Interviewer: The target is a PE-PGRS family protein from Actinomadura bangladeshensis, possibly a single domain of it. The site is largely strands, with charged and hydrophobic side chains intermixed. How does a small binder satisfy backbone hydrogen bonds while accommodating both kinds?

Designer: That is the problem for this 71-residue minibinder. Every structure and binding effect we discuss is predicted by computation, not measured.

Interviewer: The target sequence is: MTAELLCQVLDAAAAAGSEPTGAFLTPVALTPVFTVAERSERRWRPVGRLHDAPQQAREALITYFRHVVPAVESPADADVARFAEAAELLEDETRRNGIAVAGRRFRIVRVERITLMGPDGPEPPRPTDFDAR

The starting binder is: GIPTIYIMIPLPDDDDDDDDDDKTYTVTKIVKLLDADGNERTAELTVIITITNKNGIIDETVTVTLTFLDQ

Backbone model:
């Protein structure tokens, strides 16, 4: 599996019409987060939520296979068993970060978040920050 | 909010990369910025990510650069 296939830029369709301004010209990398990605056609898509640690994303994938797939996706009984076996494999191989099951491929991915920051760091407090007092 | 760019990078598997290998990923994206005068400028954001896996310990270095494309 090449890194190019998994090194994808996720443009959250930013708030409509929002562009970074000159006041935020320094790009910085935020603390990374982790999620599950599923292979779909020619790309990987994140599935589920972002997590603070890789193990949390792994546990979410285990829960997905054990509980969400049978309850929500209603696969054939043979596939339910395959998803249950995949969950056991993920539990048993605690450093496994990729799995294929029932014709689907999943990986735990690190998500780098790159934002723009002004030269003085975050925006200073606004006057409205004090009106609740 | 300030737009945030997300880049997905696979975590290595122990059975795929037991060797001490560094992996380097380069991602580029064109961004539009406003300068202090409110004029739109176009820049190329370059993100270089190096991931090392040494005996299951993953370390990462991220370098981010803006290169303005306008004349």
């Amino acid at each position: 599996m090449t890194a190019e296939l998994l090194c994808q830029v996720l443009d959250a369709a930013a708030a409509a019409g929002s562009e970074p301004t000159g006041a935020f010209l320094t790009p910085v990398a935020l603390t990374p987060v982790f999620t599950v990605a599923e292979r779909s056609e020619r790309r990987w898509r994140p599935v589920g939520r972002l997590h603070d640690a890789p193990q949390q994303a792994r546990e979410a994938l285990i829960t997905y296979f054990r509980h969400v797939v049978p309850a929500v996706e209603s696969p054939a009984d043979a596939d339910v068993a395959r998803f249950a076996e995949a969950a056991e494999l993920l539990e048993d191989e605690t450093r496994r970060n990729g799995i294929a099951v029932a014709g689907r491929r999943f990986r735990i991915v690190r998500v780098e978040r790159i934002t723009l920051m002004g030269p003085d760091g975050p925006e200073p407090p606004r006057p409205t920050d004090f009106d609740a007092r | 909010g300030i737009p945030t760019i997300y880049i997905m990078i696979p975590l290595p598997d122990d059975d795929d990369d037991d060797d001490d290998d560094d992996k380097t990923y380069t991602v580029t994206k064109i961004v539009k910025l406003l300068d202090a005068d409110g004029n739109e400028r176009t820049a190329e954001l370059t993100v270089i990510i190096t991931i090392t896996n040494k005996n299951g310990i993953i370390d990462e270095t991220v370098t981010v650069t803006l290169t303005f494309l306008d004349q």

How do they meet?

Designer: The binder's first strand pairs with the target strand running from Ile108 to Ile114. Its other strands reach target Pro27, Ala29 and Glu112. All mutations are in the binder, and each variant is compared with the current lead, initially this sequence.

Interviewer: Weaker or stronger: the binder with Met8Lys, Pro10Ile and Leu66Ile?

Designer: Much weaker, by prediction, with no reliable bound arrangement. In the lead, Met8 rests against target Ala37, Trp44, Pro46 and Val109, Pro10 against target Leu6 and Arg107, and Leu66 against target Pro27. A charge in methionine's hydrophobic patch could be costly, but the mutations are not separated. The lead stays.

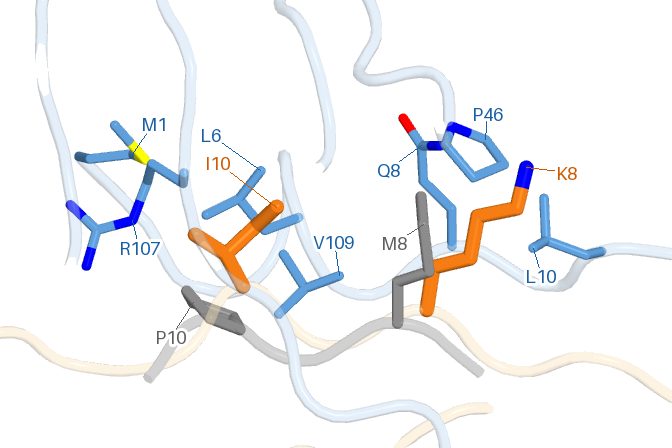
Met8Lys and Pro10Ile, overlaid on the earlier pose near target Pro46, Arg107 and Val109, with old side chains gray, new ones orange and target residues blue. Here and below, any dashes link polar atoms that lie close in one sampled model; only those that persist from model to model count as bonds in the text.

Interviewer: Are Thr4Val, Leu33Ala and Glu40Leu bad news for binding?

Designer: No, predicted binding rises, and this becomes the current lead. Thr4 lay against target Arg113; valine meets target Leu116 and makes a backbone hydrogen bond with target Ile114. Position 33 gives up its contact with target Pro20, and position 40 has no lasting contact either way. Extended strand pairing may help, though the credit belongs to the set.

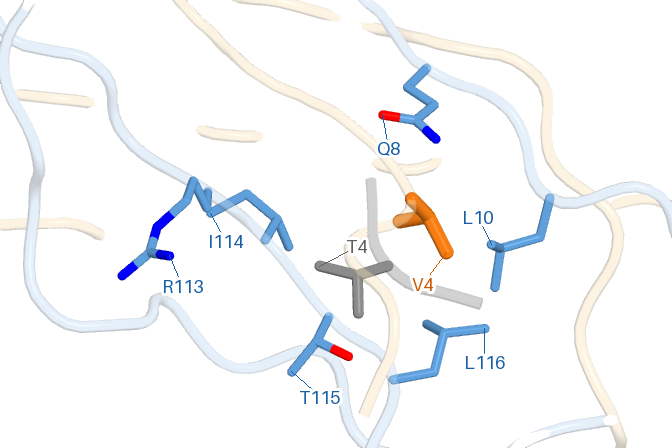
Thr4Val beside target Arg113, Ile114 and Leu116.

Interviewer: Do Pro3Met, Met8Val and Pro10Glu make it a weaker binder?

Designer: Yes, far weaker in the prediction, which finds no convincing placement, so they are dropped. Pro3 touched target Arg113, Pro10 touched target Arg107, and Met8 covered the patch around target Trp44. Valine may be too short there. Both variants that replace Met8 and Pro10 fare badly, but neither singles out a cause.

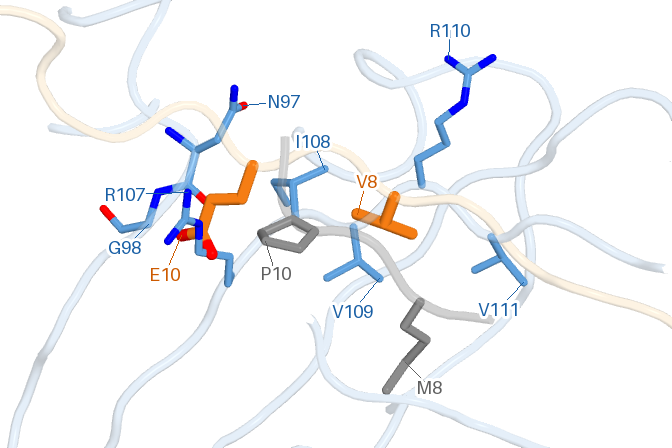
Met8Val and Pro10Glu, overlaid on the earlier pose near target Arg107 and Val109.

Interviewer: Predict the consequence of Pro3Arg, Leu34Thr and Thr65Ser for target engagement.

Designer: Probably stronger engagement, and all three are kept. Position 3 leaves target Arg113 for a backbone hydrogen bond with target Glu123 and a salt bridge with target Asp129, despite the nearby positive charge of target Arg126. Position 34 trades packing against target Ala23 and Leu25 for a backbone bond with target Phe24. Position 65 still only grazes target Pro27. The new polar contacts plausibly outweigh the losses, which include Val4's backbone bond.

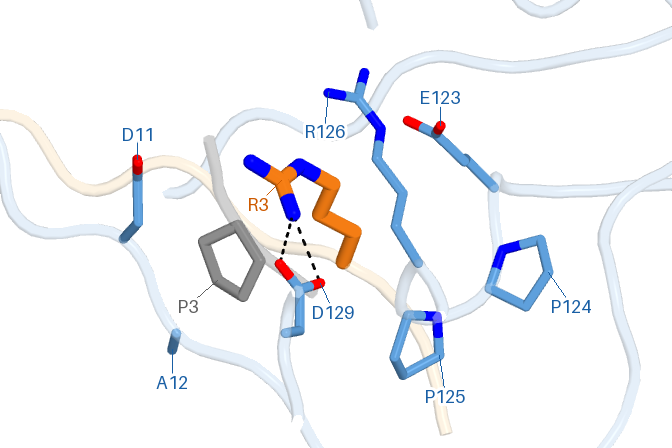
Pro3Arg near target Glu123, Arg126 and Asp129, with the old binder overlaid on the new pose.

Interviewer: Weaker or stronger with Gly1Gln, Ile2Val and Arg3Asn?

Designer: Predicted weaker, so the lead stands. Position 1 remains peripheral, and valine loses Ile2's contact with target Pro122. Asn3 gains a backbone bond to target Thr115 but lacks arginine's salt bridge and its backbone bond with target Glu123. Losing reach and charge may loosen this end.

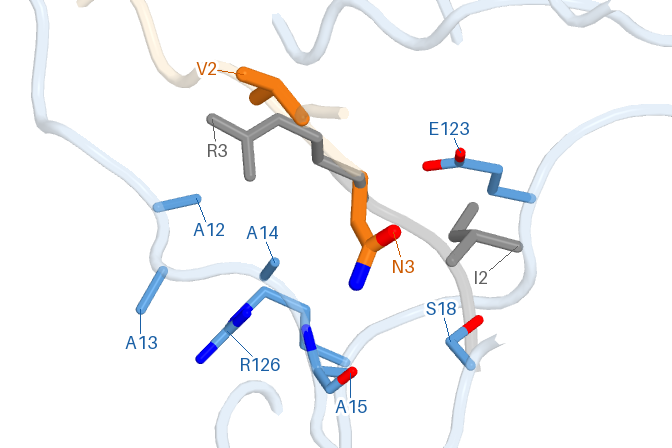
Arg3Asn and Ile2Val near target Ala14, Glu123 and Arg126.

Interviewer: Does binding suffer with Leu11Phe, Asp35Asn and Leu45Ala?

Designer: Yes, severely, by prediction; no dependable complex emerges and the variant is set aside. Leu11 nestles among target Phe34, Asn97, Ile108 and Arg110, while Leu45 covers target Pro27 and Ile114. Asp35 hardly reaches the target. Phenylalanine could crowd one site, alanine could leave a gap at the other, or both.

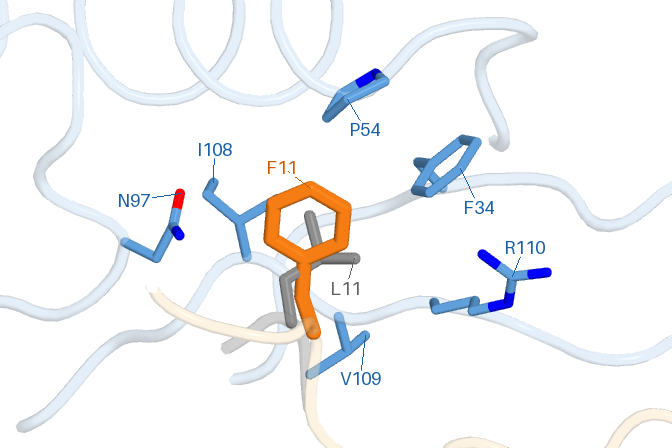
Leu11Phe among target Phe34, Asn97, Ile108 and Arg110.

Interviewer: Does Val64Ala alone weaken the binder?

Designer: No, predicted binding is essentially unchanged, and the lead keeps valine. Alanine loses contact with target Ile114 but retains target Pro27, so the extra bulk seems dispensable.

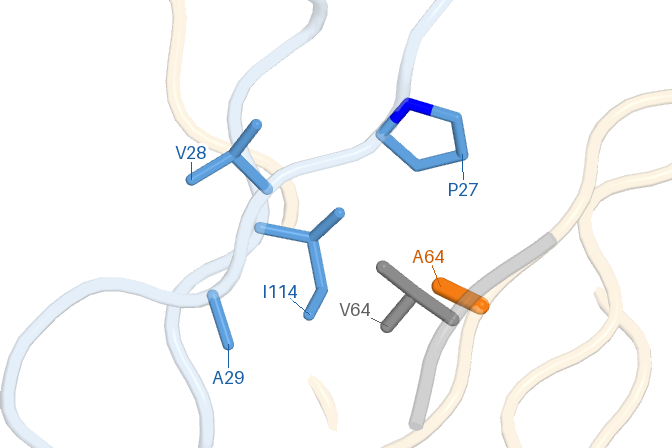
Val64Ala near target Pro27 and Ile114.

Interviewer: What should Ala36Leu do to engagement?

Designer: Probably nothing, and it is not adopted. Alanine in this binder loop brushes target Ala23, whereas leucine reaches target Leu25. That added hydrophobic contact brings no evident benefit.

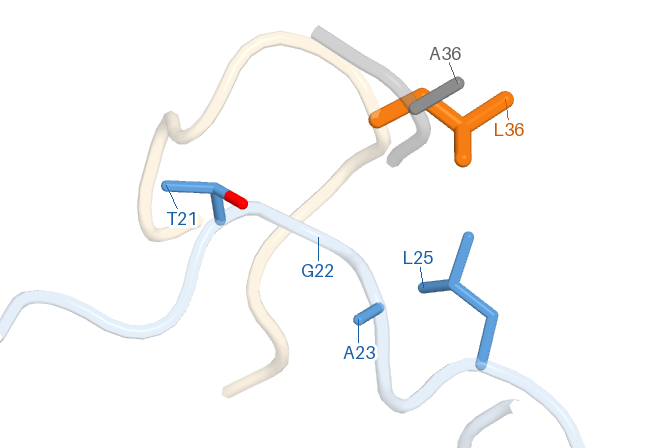
Ala36Leu near target Ala23 and Leu25.

Interviewer: Weaker or stronger with Phe68Leu?

Designer: Stronger, in the model, making it the current lead. Phenylalanine on the fourth strand presses against target Leu25, while leucine only skims it, and binder Thr34 gains a hydrogen bond to target Glu123. Perhaps the smaller side chain lets its surroundings settle, since its own contact does not explain the gain.

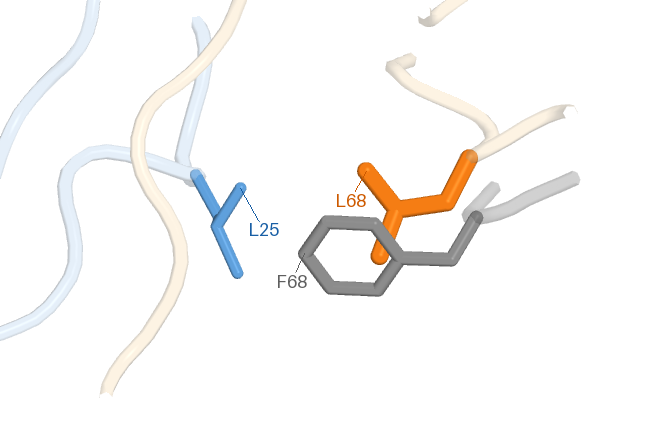
Phe68Leu beside target Leu25.

Interviewer: Is Ala33Gly bad news?

Designer: Yes, predicted binding falls sharply, so alanine stays. It only grazes target Phe24, Leu25 and Leu116, and glycine grazes target Ala23, yet the pose shifts. Binder Arg3 loses its backbone bond and the salt bridge it now makes with target Glu123, and binder Ile5 stops packing against target Ile114. Glycine's flexibility may unsettle the second strand, which both leucine and alanine could support.

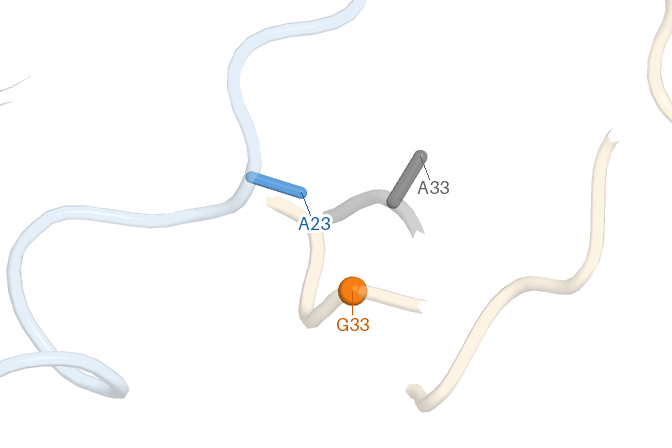
Ala33Gly near target Ala23, with the old binder overlaid on the new pose.

Interviewer: Does Val62Thr make it a weaker binder?

Designer: No, computed binding is about level, and the lead is unchanged. Valine leans on target Glu112; the similarly shaped threonine hydrogen-bonds to it. That bond may only repay the cost of taking a hydroxyl out of water.

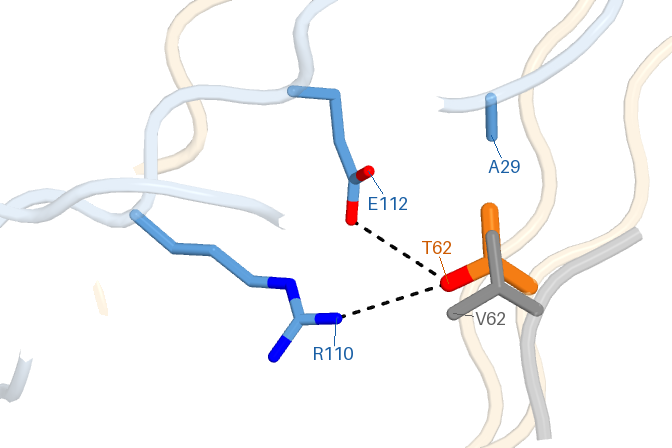
Val62Thr near target Ala29, Arg110 and Glu112.

Interviewer: What do you expect from Gly1Asp, Ile2Phe and Ile9Gly?

Designer: Probably no change in engagement, so none is kept. Position 1 stays marginal. Phe2 adds target Leu30 and Thr115 to the existing Pro122 contact, while Gly9 loses the backbone bond with target Arg110, and binder Pro10 loses its packing. Gains and losses may cancel.

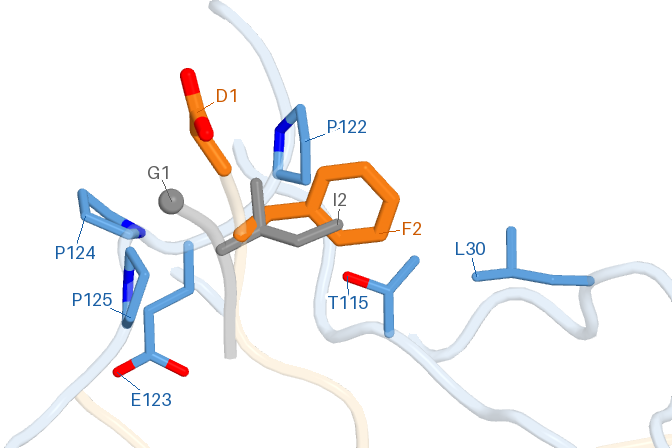
Ile2Phe and Gly1Asp near target Leu30, Thr115, Pro122 and Pro124.

Interviewer: Weaker or stronger with Ile57Val?

Designer: Neither, by prediction. Neither side chain keeps contact with the target from this fourth-strand position, and the lead retains isoleucine.

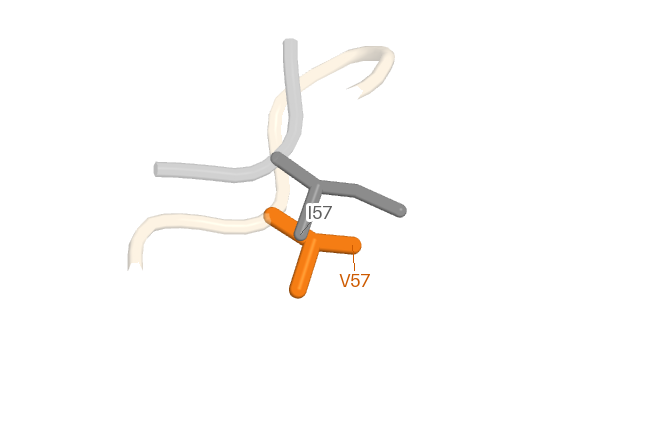
Ile57Val, with no target residue close enough to draw.

Interviewer: Do Ile49Val, Val62Thr and Val64Ala together hurt binding?

Designer: No, modelled binding improves, and all three are carried forward. Val49 keeps isoleucine's contacts with target Arg110 and Glu112. Thr62 hydrogen-bonds to that glutamate and reaches target Ala29, Ala64 keeps target Pro27 but loses Val28, and binder Val47 now meets target Glu112 too. Trimming may let this face fit more closely. The mutations at 62 and 64 are each neutral alone, but Ile49Val is never isolated, so it could be that mutation or the combination.

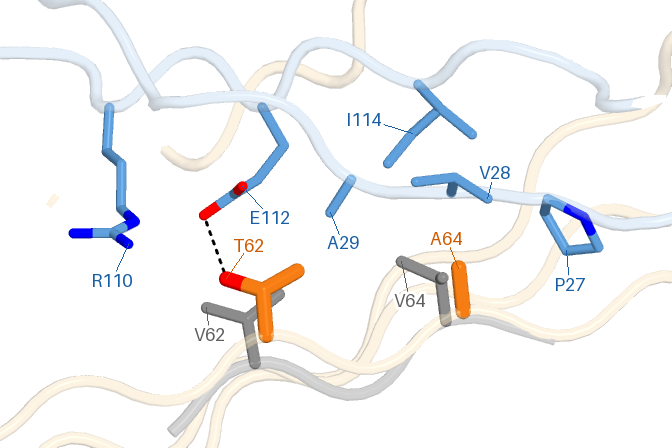
Val62Thr and Val64Ala near target Pro27, Ala29 and Glu112.

Interviewer: Do Asp16Gly, Ala36Glu and Ile51Tyr weaken it?

Designer: No, predicted binding holds about steady, and the lead stays. Position 16 has no stable contact before or after. Glu36 sits more firmly against target Ala23 than alanine did, and Tyr51 newly reaches target Arg110. Binder Leu11 gains packing but loses its backbone bond with target Ile108, and binder Pro10 loses contacts, which may offset the additions.

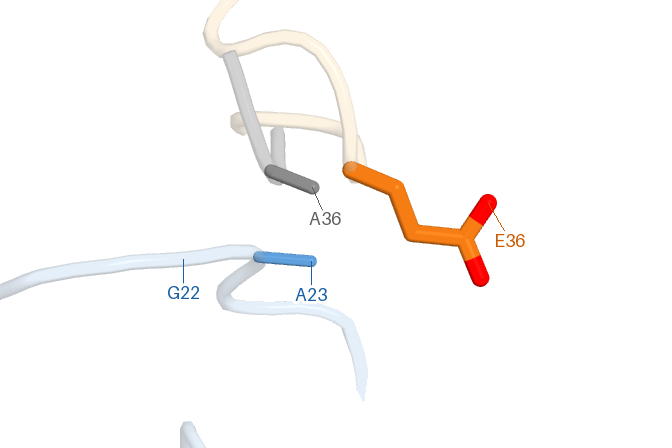
Ala36Glu beside target Gly22 and Ala23.

Interviewer: Predict the consequence of Tyr6Phe, Ile30Leu and Leu66Phe.

Designer: Probably weaker engagement, so they are not kept. Phe6 still meets target Val111 and Arg113, Phe66 still meets target Leu25, Pro27 and Leu116, and position 30 stays off the interface. Elsewhere, binder Met8 loses target Val109, and binder Thr34 loses its bond to target Glu123. The bulkier Phe66 or the missing tyrosine hydroxyl might disturb the fit, but the contacts do not settle it.

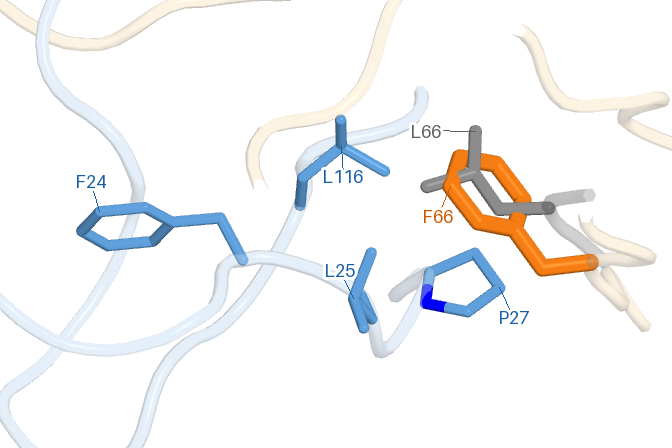
Leu66Phe near target Leu25, Pro27 and Leu116.

Interviewer: Which design comes out best overall?

Designer: The lead carrying Pro3Arg, Thr4Val, Leu33Ala, Leu34Thr, Glu40Leu, Ile49Val, Val62Thr, Val64Ala, Thr65Ser and Phe68Leu. Its interface is confidently modelled, and it is predicted to bind far better than the start.

Its sequence is: GIRVIYIMIPLPDDDDDDDDDDKTYTVTKIVKATDADGNLRTAELTVIVTITNKNGIIDETTTASLTLLDQ

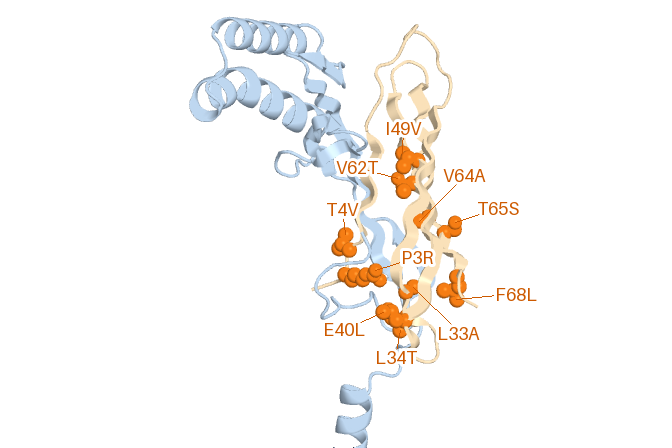
The whole final complex, with the target pale blue, the binder pale orange and side chains that differ from the start as orange spheres.

Interviewer: So what does this target want from a binder?

Designer: The predictions favor a strand that pairs through binder positions 5, 7, 9 and 11 with target Ile114, Glu112, Arg110 and Ile108. Along it, they favor retaining Tyr6, the long hydrophobic Met8 and Pro10 against target Trp44, and Leu11, though the evidence comes from grouped mutations. Binder Arg3 and Thr34 supply polar contacts to target Glu123.

On the neighboring strands, the predictions favor leucines at 45 and 66 over target Pro27, compact Val49 and Thr62 around target Glu112 together with Ala64, and leucine over phenylalanine at 68. They argue against glycine at 33, and more tentatively against charge or shortening at 8 and aromatic bulk at 11 or 66. Extra contact at position 36 brings no predicted gain.